# Editing a minibinder against a MarR family regulator

The target is a DNA-binding MarR family transcriptional regulator from Motilibacter.

Target sequence: MDDDDLDVVINGGRVLVGIAARSLAAHATDATLPQLRALVLLRGRGALRLSELAAELDVDTSTATRLVDRLVRKGFIDRQVEQSDRRALRLSLTPAGRGLLRRMTEYRKRELREILSQLDPEERQHLRLAMAALSRVTGEAPEDAGPVAWDS

Starting binder: MSRRRRLMRRYIRALLSHAATLRRVYRALKRNGRVSPEMAERVLQAAEHTYREGMEELRILNA

Here is the predicted structure of the unmutated complex.
Amino acid sequence: MDDDDLDVVINGGRVLVGIAARSLAAHATDATLPQLRALVLLRGRGALRLSELAAELDVDTSTATRLVDRLVRKGFIDRQVEQSDRRALRLSLTPAGRGLLRRMTEYRKRELREILSQLDPEERQHLRLAMAALSRVTGEAPEDAGPVAWDS
Amino acid sequence: MSRRRRLMRRYIRALLSHAATLRRVYRALKRNGRVSPEMAERVLQAAEHTYREGMEELRILNA
């Protein structure tokens, strides 16, 4: 593998990073980056307890509590009592929370569709196979894993 | 310093760093002139929202 191959991949990657950054910027008035991470986790895991969310976000329980309270006030998360155990609280996405994540994905797809429409079918097939291979070897999860890698 | 305080400081730094990044993006969009004023304004609002949340967490840490 030579430097020209690496440069091509780096250049192409900048396009995808730019699309993700624009999608995040366009929707960040609705939720901060840590809040968006919480929403993505709930989409992927379904319901979670507060302690599980705190562990996944690597924050202390009091920070997780405040973060969740903010998301509940915004209408993006529900807290629900388990019927079998009234002391068990589960956090799950509301339709509004799912809608926010869906709009972010649709924004990215819209930009991608414009770009990919400029490729011929063979080029699109090559890109599809290359991206699938990259996901396979890196262990990247499907779309619902979210684009919240911006907080480095 | 306690583990809780270190985690809170890291969280605050992340929020404030993100707010600063969004403000830089806003300034670049204003200079570019090719994006809608509505899009640029959304980015500025996001920066302000993120900054306020970071400052709230800082107040809690220092309480």

All structures and changes in binding described here are computational predictions, and none has been checked by measurement.

## 1. L22M

Each mutant is compared with its parent, the best design up to that point, initially the starting binder. Here the edit is to binder L22, which rests against target A25 from helix 1.

Predicted affinity is far lower, and the mutant cannot be placed reliably on the target. Methionine is also hydrophobic, so the difficulty may be shape: a flexible, unbranched chain may fill this spot less well than leucine.

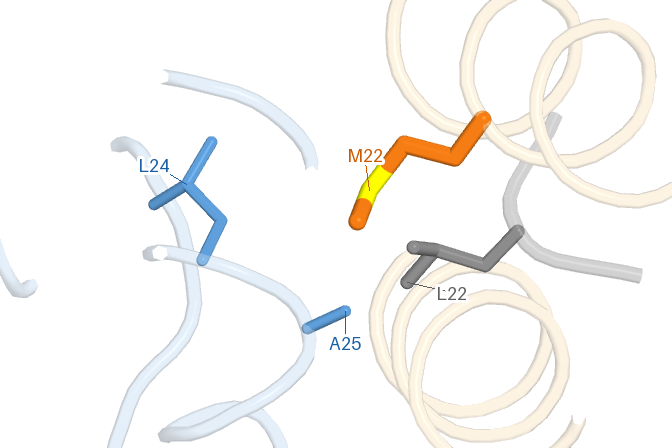
L22M beside target L24 and A25, with the old side chain gray, the new one orange and target residues blue. In every panel, a dashed line is a polar contact in that particular model; the discussion ignores those that don't recur across predictions.

## 2. R42I+E53G

Both edits are in binder helix 2. R42 only grazes target A25, A26 and T29. E53 lies against target T32 and R70, hydrogen-bonds to Q35 and forms a salt bridge with R70.

Computed binding goes down sharply, and no dependable complex emerges. Glycine removes all of the glutamate's side-chain interactions and tends to destabilize helices, which makes it a plausible cause, though R42I may contribute.

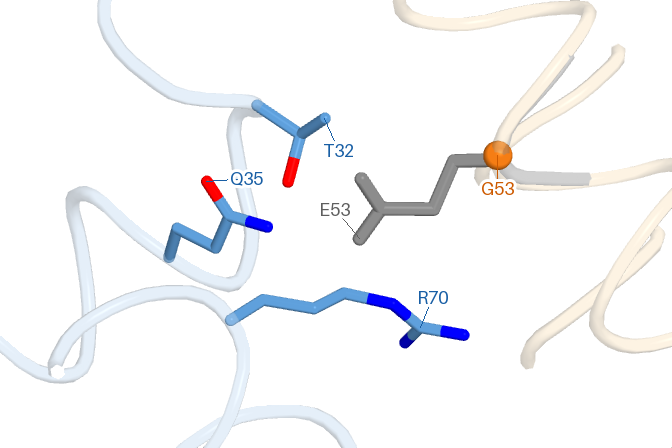
E53G, laid onto the parent's pose, with target T32, Q35 and R70.

## 3. R42M+E53L

The same binder positions receive methionine and leucine, replacing the light contacts of R42 near target A26 and the polar links from E53 to target Q35 and R70.

This mutant is far inferior by the score, and its binding mode is uncertain. Leucine suits a helix and offers bulk, but cannot pair with arginine's charge. That suggests a need for polar chemistry, although the edits are again confounded.

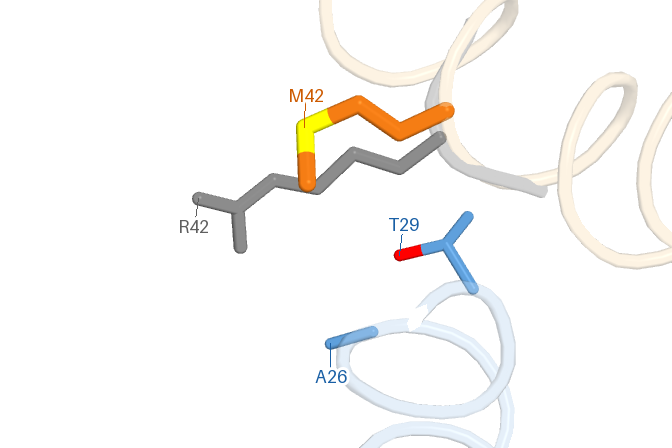
R42M, superimposed on the parent's pose, near target A26 and T29.

## 4. E53Q

Only binder E53, the salt-bridge partner of target R70, changes. Glutamine has nearly the same shape and no charge.

Predicted affinity falls steeply, with no trustworthy placement of the binder. This isolates position 53: size and hydrogen-bonding ability are not enough, so the negative charge facing target R70 probably matters. Its loss could also account for mutants 2 and 3.

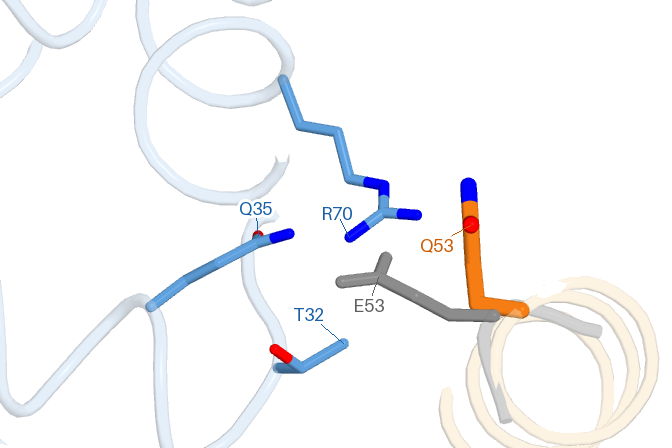
E53Q, laid onto the parent's pose, with target T32, Q35 and R70.

## 5. H18Y+A46N

Binder H18, in helix 1, touches target L33. Binder A46, in helix 2, sits against target A28 and T29.

The result is a large drop in computed binding, and the complex is poorly defined. Both replacements are bigger than the originals, so either could crowd this stretch of the target.

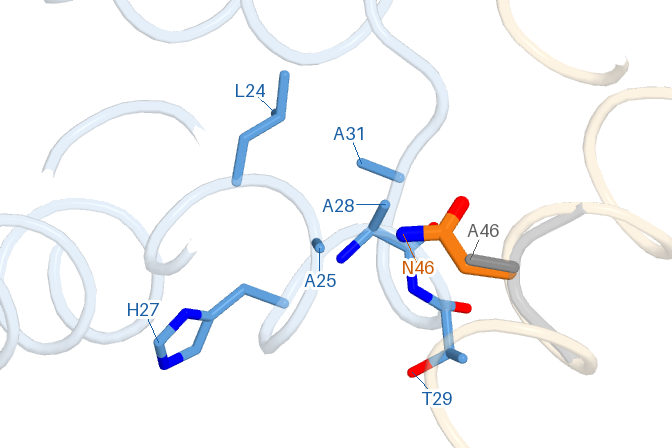
A46N, superimposed on the parent's pose, among target L24, A25, H27, A28, T29 and A31.

## 6. L7A+A46H

Binder L7, which leans on target D60 from helix 1, is shortened. A46, next to target A28 and T29, gains a ring.

By the score, the mutant is greatly inferior, and it finds no convincing position on the target. Lost packing at 7 or crowding at 46 could each explain this.

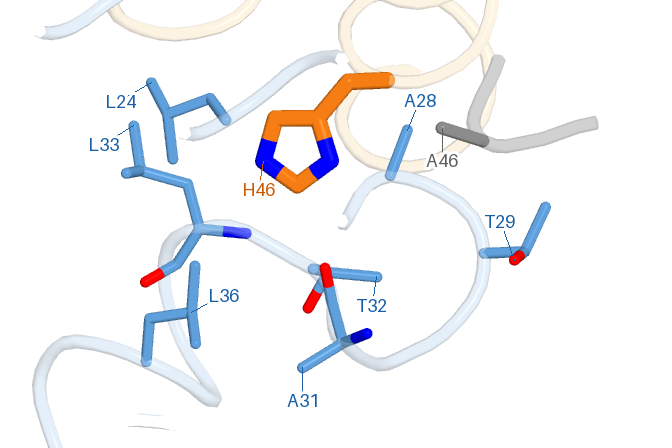
A46H among target L24, A28, T29, A31, T32, L33 and L36.

## 7. R4K+M8Q

Near the start of binder helix 1, R4 rests on target D60, while M8 only brushes target D60, T63 and R66.

Predicted affinity is higher, and this mutant becomes the parent. K4 keeps the contact with D60, and Q8 brushes the same three residues as methionine did. The contacts therefore do not explain the gain. Glutamine may suit these polar surroundings better, but neither edit is tested alone.

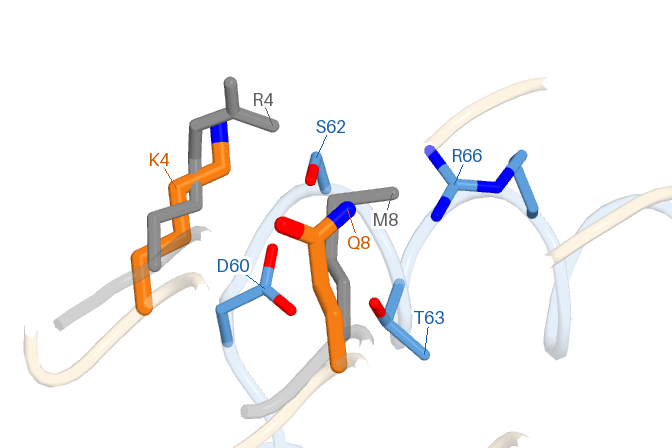
R4K+M8Q near target D60, S62, T63 and R66.

## 8. A46R+T50N

These edits lie one turn apart on binder helix 2. A46 meets target A28 and T29, and T50 has only a glancing contact with target T32.

Computed binding goes down. Yet R46 reaches target L24 and L33 and hydrogen-bonds to the backbone of A28 and A31, while N50 settles against T32. Binder R42 also gains contact with target A25 and T29, but binder H49 loses its hydrogen bond to target K74. Accommodating the long arginine may cost more than its new contacts return, though T50N could share the blame.

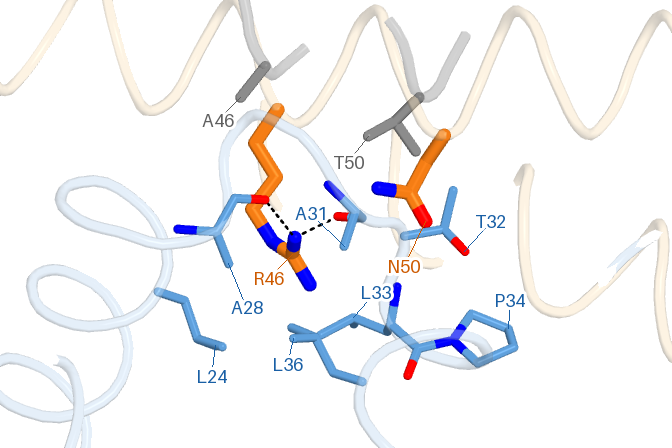
A46R+T50N with target L24, A28, A31, T32, L33, P34 and L36.

## 9. Q8E+E57P

Binder Q8 lies at the fringe of target D60, T63 and R66. Binder E57, late in helix 2, rests against target R66 and forms salt bridges with both R66 and R70.

Predicted affinity is much lower, and no reliable arrangement is found. Proline removes the charge and disrupts helical backbone hydrogen bonding. E8 also brings an acid near target D60, so there is a plausible penalty at each site.

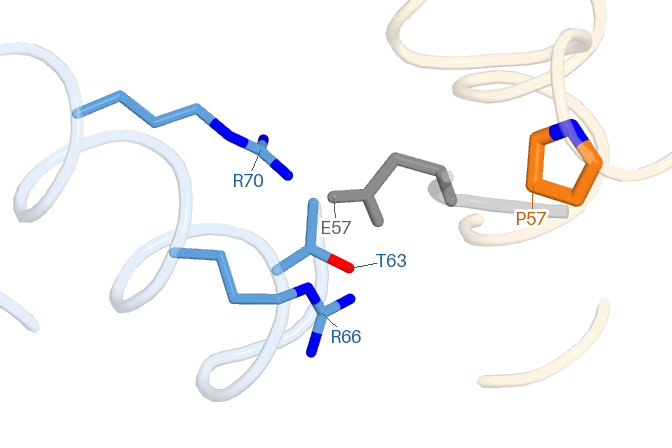
E57P, laid onto the parent's pose, with target T63, R66 and R70.

## 10. R42K+E57D

Both edits preserve charge. In the current parent, binder R42 hydrogen-bonds to the backbone of target A26, and E57 pairs with target R66 and R70.

Computed binding is essentially unchanged, and the parent is kept. D57 retains both salt bridges, and K42 touches A26 without the hydrogen bond. Binder Q8 gains hydrogen bonds to target D60 and S62. A shorter acid seems adequate at 57, although small gains and losses may be cancelling.

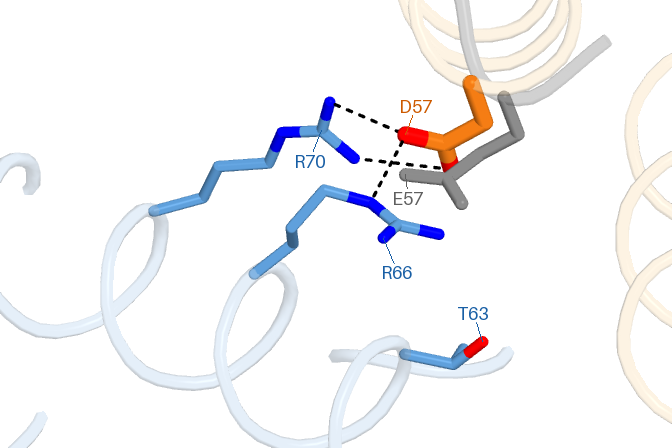
E57D facing target T63, R66 and R70.

## 11. R42I+E57W

The same two binder residues become hydrophobic: R42, bonded to the backbone of target A26, and E57, paired with target R66 and R70.

The mutant is far inferior by the score, with no credible bound structure. Neither new side chain can make the original polar interactions. The contrast with mutant 10 suggests that charge is needed at one or both positions.

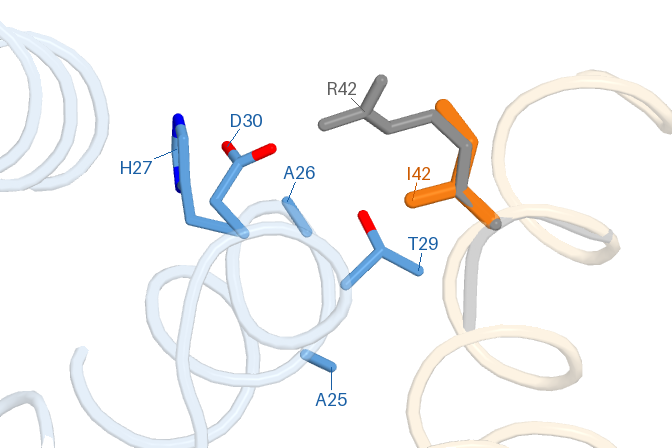
R42I, superimposed on the parent's pose, beside target A25, A26, H27, T29 and D30.

## 12. A14L+A46S

Binder A14, in helix 1, has no persistent contact with the target. A46 sits against target A28 and T29.

Computed binding goes up markedly, and both edits pass into the new parent. L14 still makes no lasting target contact, and S46 only skims target L24 and T29. The gains appear elsewhere: binder R10 now lies against target D58, H18 against W150, and L22 against A21. Binder Y11 loses target L67, and binder H49 loses its bond to target K74.

The binder may have shifted into a better fit. Leucine could support the helix pair while serine stays small enough for position 46, but their contributions cannot be separated.

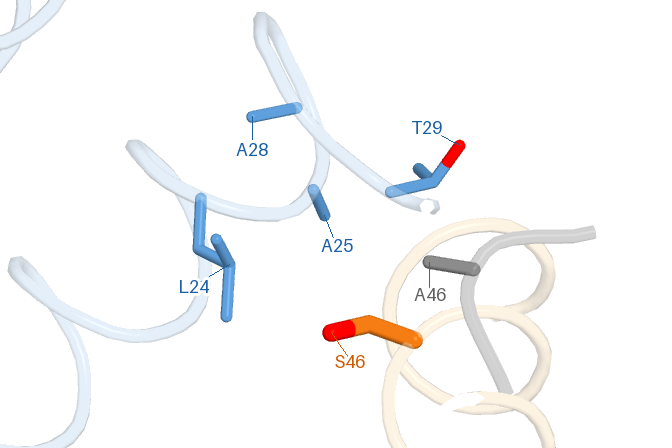
A46S near target L24, A25, A28 and T29.

## 13. Y11R+R42K

Binder Y11 nestles against target P34, V59 and T63 from helix 1. R42 now lies along target A25 and T29.

Predicted affinity drops a long way, and the placement becomes unreliable. R42K was tolerated in mutant 10, albeit with a different parent and partner edit, so suspicion falls on Y11R. A flexible, charged chain is probably a poor substitute for a ring on this largely nonpolar patch.

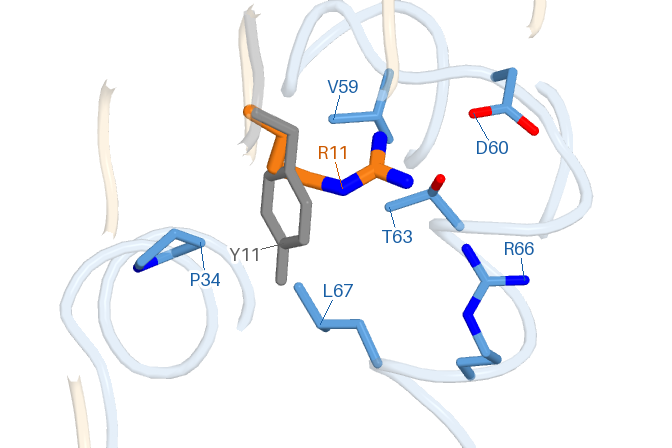
Y11R, laid onto the parent's pose, among target P34, V59, D60, T63, R66 and L67.

## 14. K4I+Y11N

Binder K4 touches target D60, and Y11 covers target P34, V59 and T63.

Computed binding goes down heavily, leaving no well-defined complex. Asparagine is small and polar, and is unlikely to cover the same surface. Together with mutant 13, this points to a need for the ring, though K4I also removes a positive charge beside an acidic target residue.

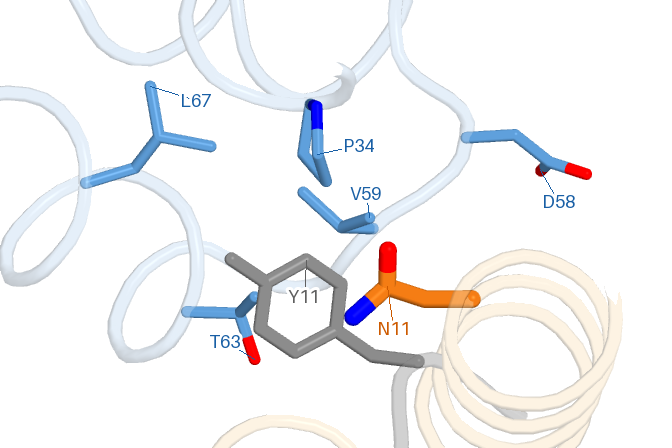
Y11N with target P34, D58, V59, T63 and L67.

## 15. H18D

Binder H18, in helix 1, touches target L33 and W150 in the current parent.

The mutant is superior by the score and becomes the parent. D18 keeps the L33 contact and gives up W150, while binder S46 now rests against target L24. The gain belongs to this edit, but no new salt bridge explains it. A smaller side chain may let the helices sit closer, which would also fit the loss seen when tyrosine was tried in mutant 5.

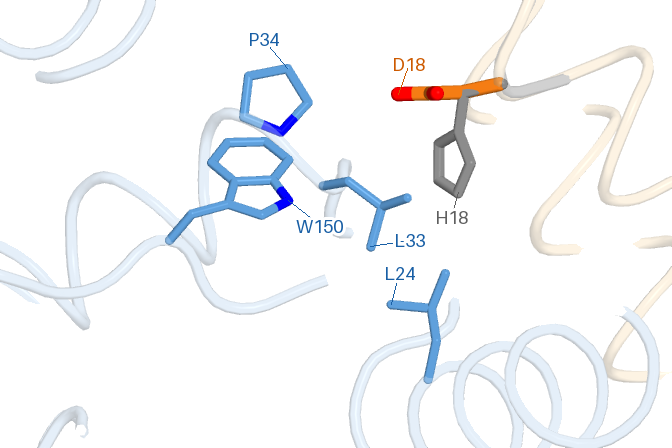
H18D near target L24, L33, P34 and W150.

## 16. Q8I+H49V

Binder Q8 lightly contacts target D60, S62, T63 and R66. Binder H49, in helix 2, lies against D30 and A31 in a target loop and hydrogen-bonds to the backbone of D30.

Predicted affinity is lower. V49 keeps only a packing contact with D30, I8 stays peripheral, and binder L7 loses target D58. Binder E53 and E57 gain links to target Q35 and R70, respectively, without offsetting the decline. The lost backbone bond is a plausible cause, as is the weak helix preference of both β-branched replacements.

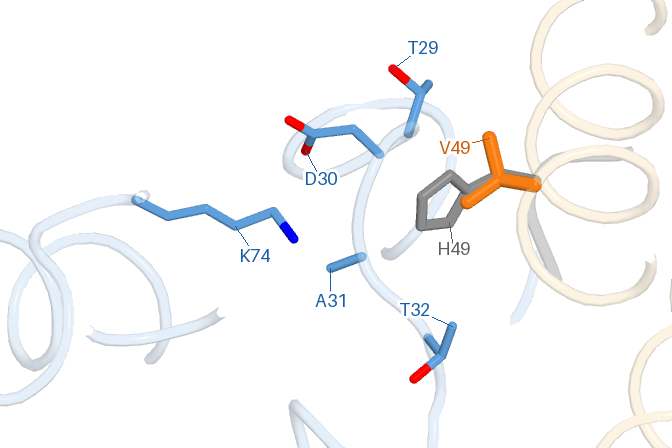
H49V with target T29, D30, A31, T32 and K74.

## 17. R42Q+E53L

Binder R42 now hydrogen-bonds to the backbone of target A25 and A26 and lies along A25 and T29. E53 touches target T32 and forms its salt bridge with R70.

Computed binding goes down by a wide margin. Q42 merely grazes target A25, A26 and A28, and L53 touches R70 without any charge pairing. Other contacts rearrange, with binder L15 losing target T32 and binder L22 losing target A21. The result fits the need for an acid inferred from mutant 4, and losing the R42 hydrogen bonds may add to it.

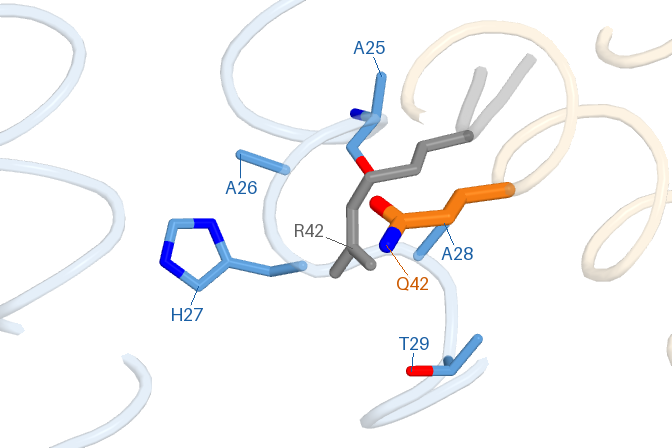
R42Q beside target A25, A26, H27, A28 and T29.

## 18. Q8R

Binder Q8, at the edge of target D60, S62, T63 and R66, acquires a positive charge.

Predicted affinity holds about level, so the parent stays. R8 rests against target D60 but also comes near the like charge of target R66, and binder E57 gains a salt bridge with target R70. Attraction and repulsion may roughly cancel on this mixed-charge surface.

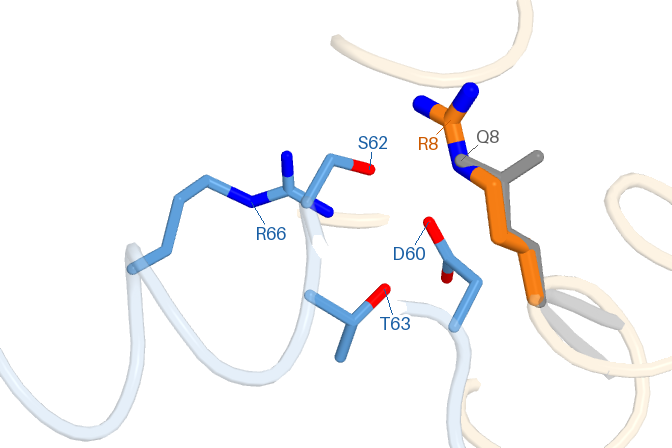
Q8R among target D60, S62, T63 and R66.

## 19. L15F

Binder L15, in helix 1, sits against target T32 and P34.

This mutant is inferior by the score. F15 touches the same two residues, while binder E53 loses its packing against target R70. The larger ring finds no new partner and may disturb the fit of helix 2.

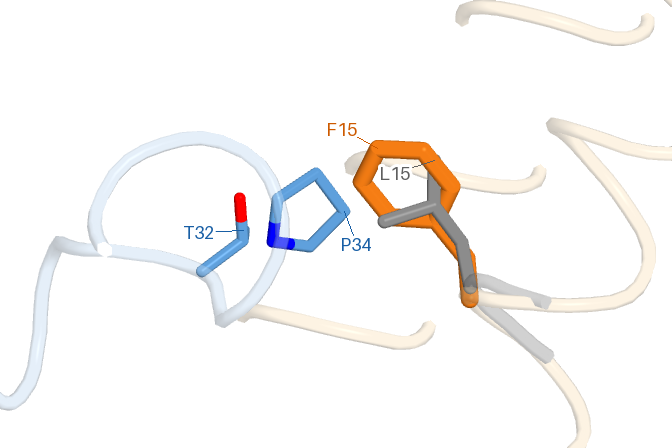
L15F against target T32 and P34.

## What this target wants from a binder

The best design overall is mutant 15, which carries R4K+M8Q+A14L+H18D+A46S. Its predicted affinity is far higher than that of the starting binder, and its interface is modelled with confidence.

Final binder: MSRKRRLQRRYIRLLLSDAATLRRVYRALKRNGRVSPEMAERVLQSAEHTYREGMEELRILNA

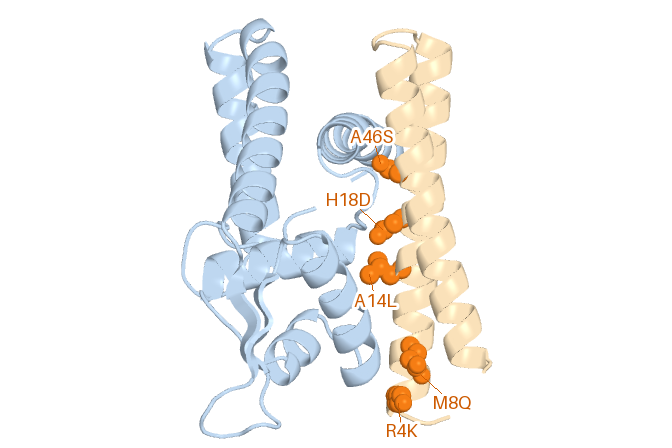
The final complex, with the target pale blue, the binder pale orange and side chains that differ from the start shown as orange spheres.

The predictions favor acids on binder helix 2 facing the target's arginines. E53, paired with target R70, is the clearest case, since even glutamine is a costly substitute. Position 57, opposite target R66, appears to accept glutamate or aspartate. Binder R42 and H49 supply hydrogen bonds to the target backbone at A25, A26 and D30, and lysine can be tolerated at 42.

On helix 1, the predictions favor well-fitted hydrophobic side chains: Y11 on target P34, V59 and T63, L15 on T32 and P34, and L22 on A21 and L24. Binder K4, L7 and R10 meet the target loop from D58 to D60, while position 8 accepts glutamine or arginine. Compact polar residues do well at 18 and 46, beside target L33 and L24, though the evidence for S46 is inseparable from that for L14.

The computed results argue against neutralizing E53 or E57, removing the ring at 11, enlarging 15, replacing L22 with methionine, or adding bulk at 18 or 46. The cases at 11, 18, 46 and 57 rest on paired edits and are less certain.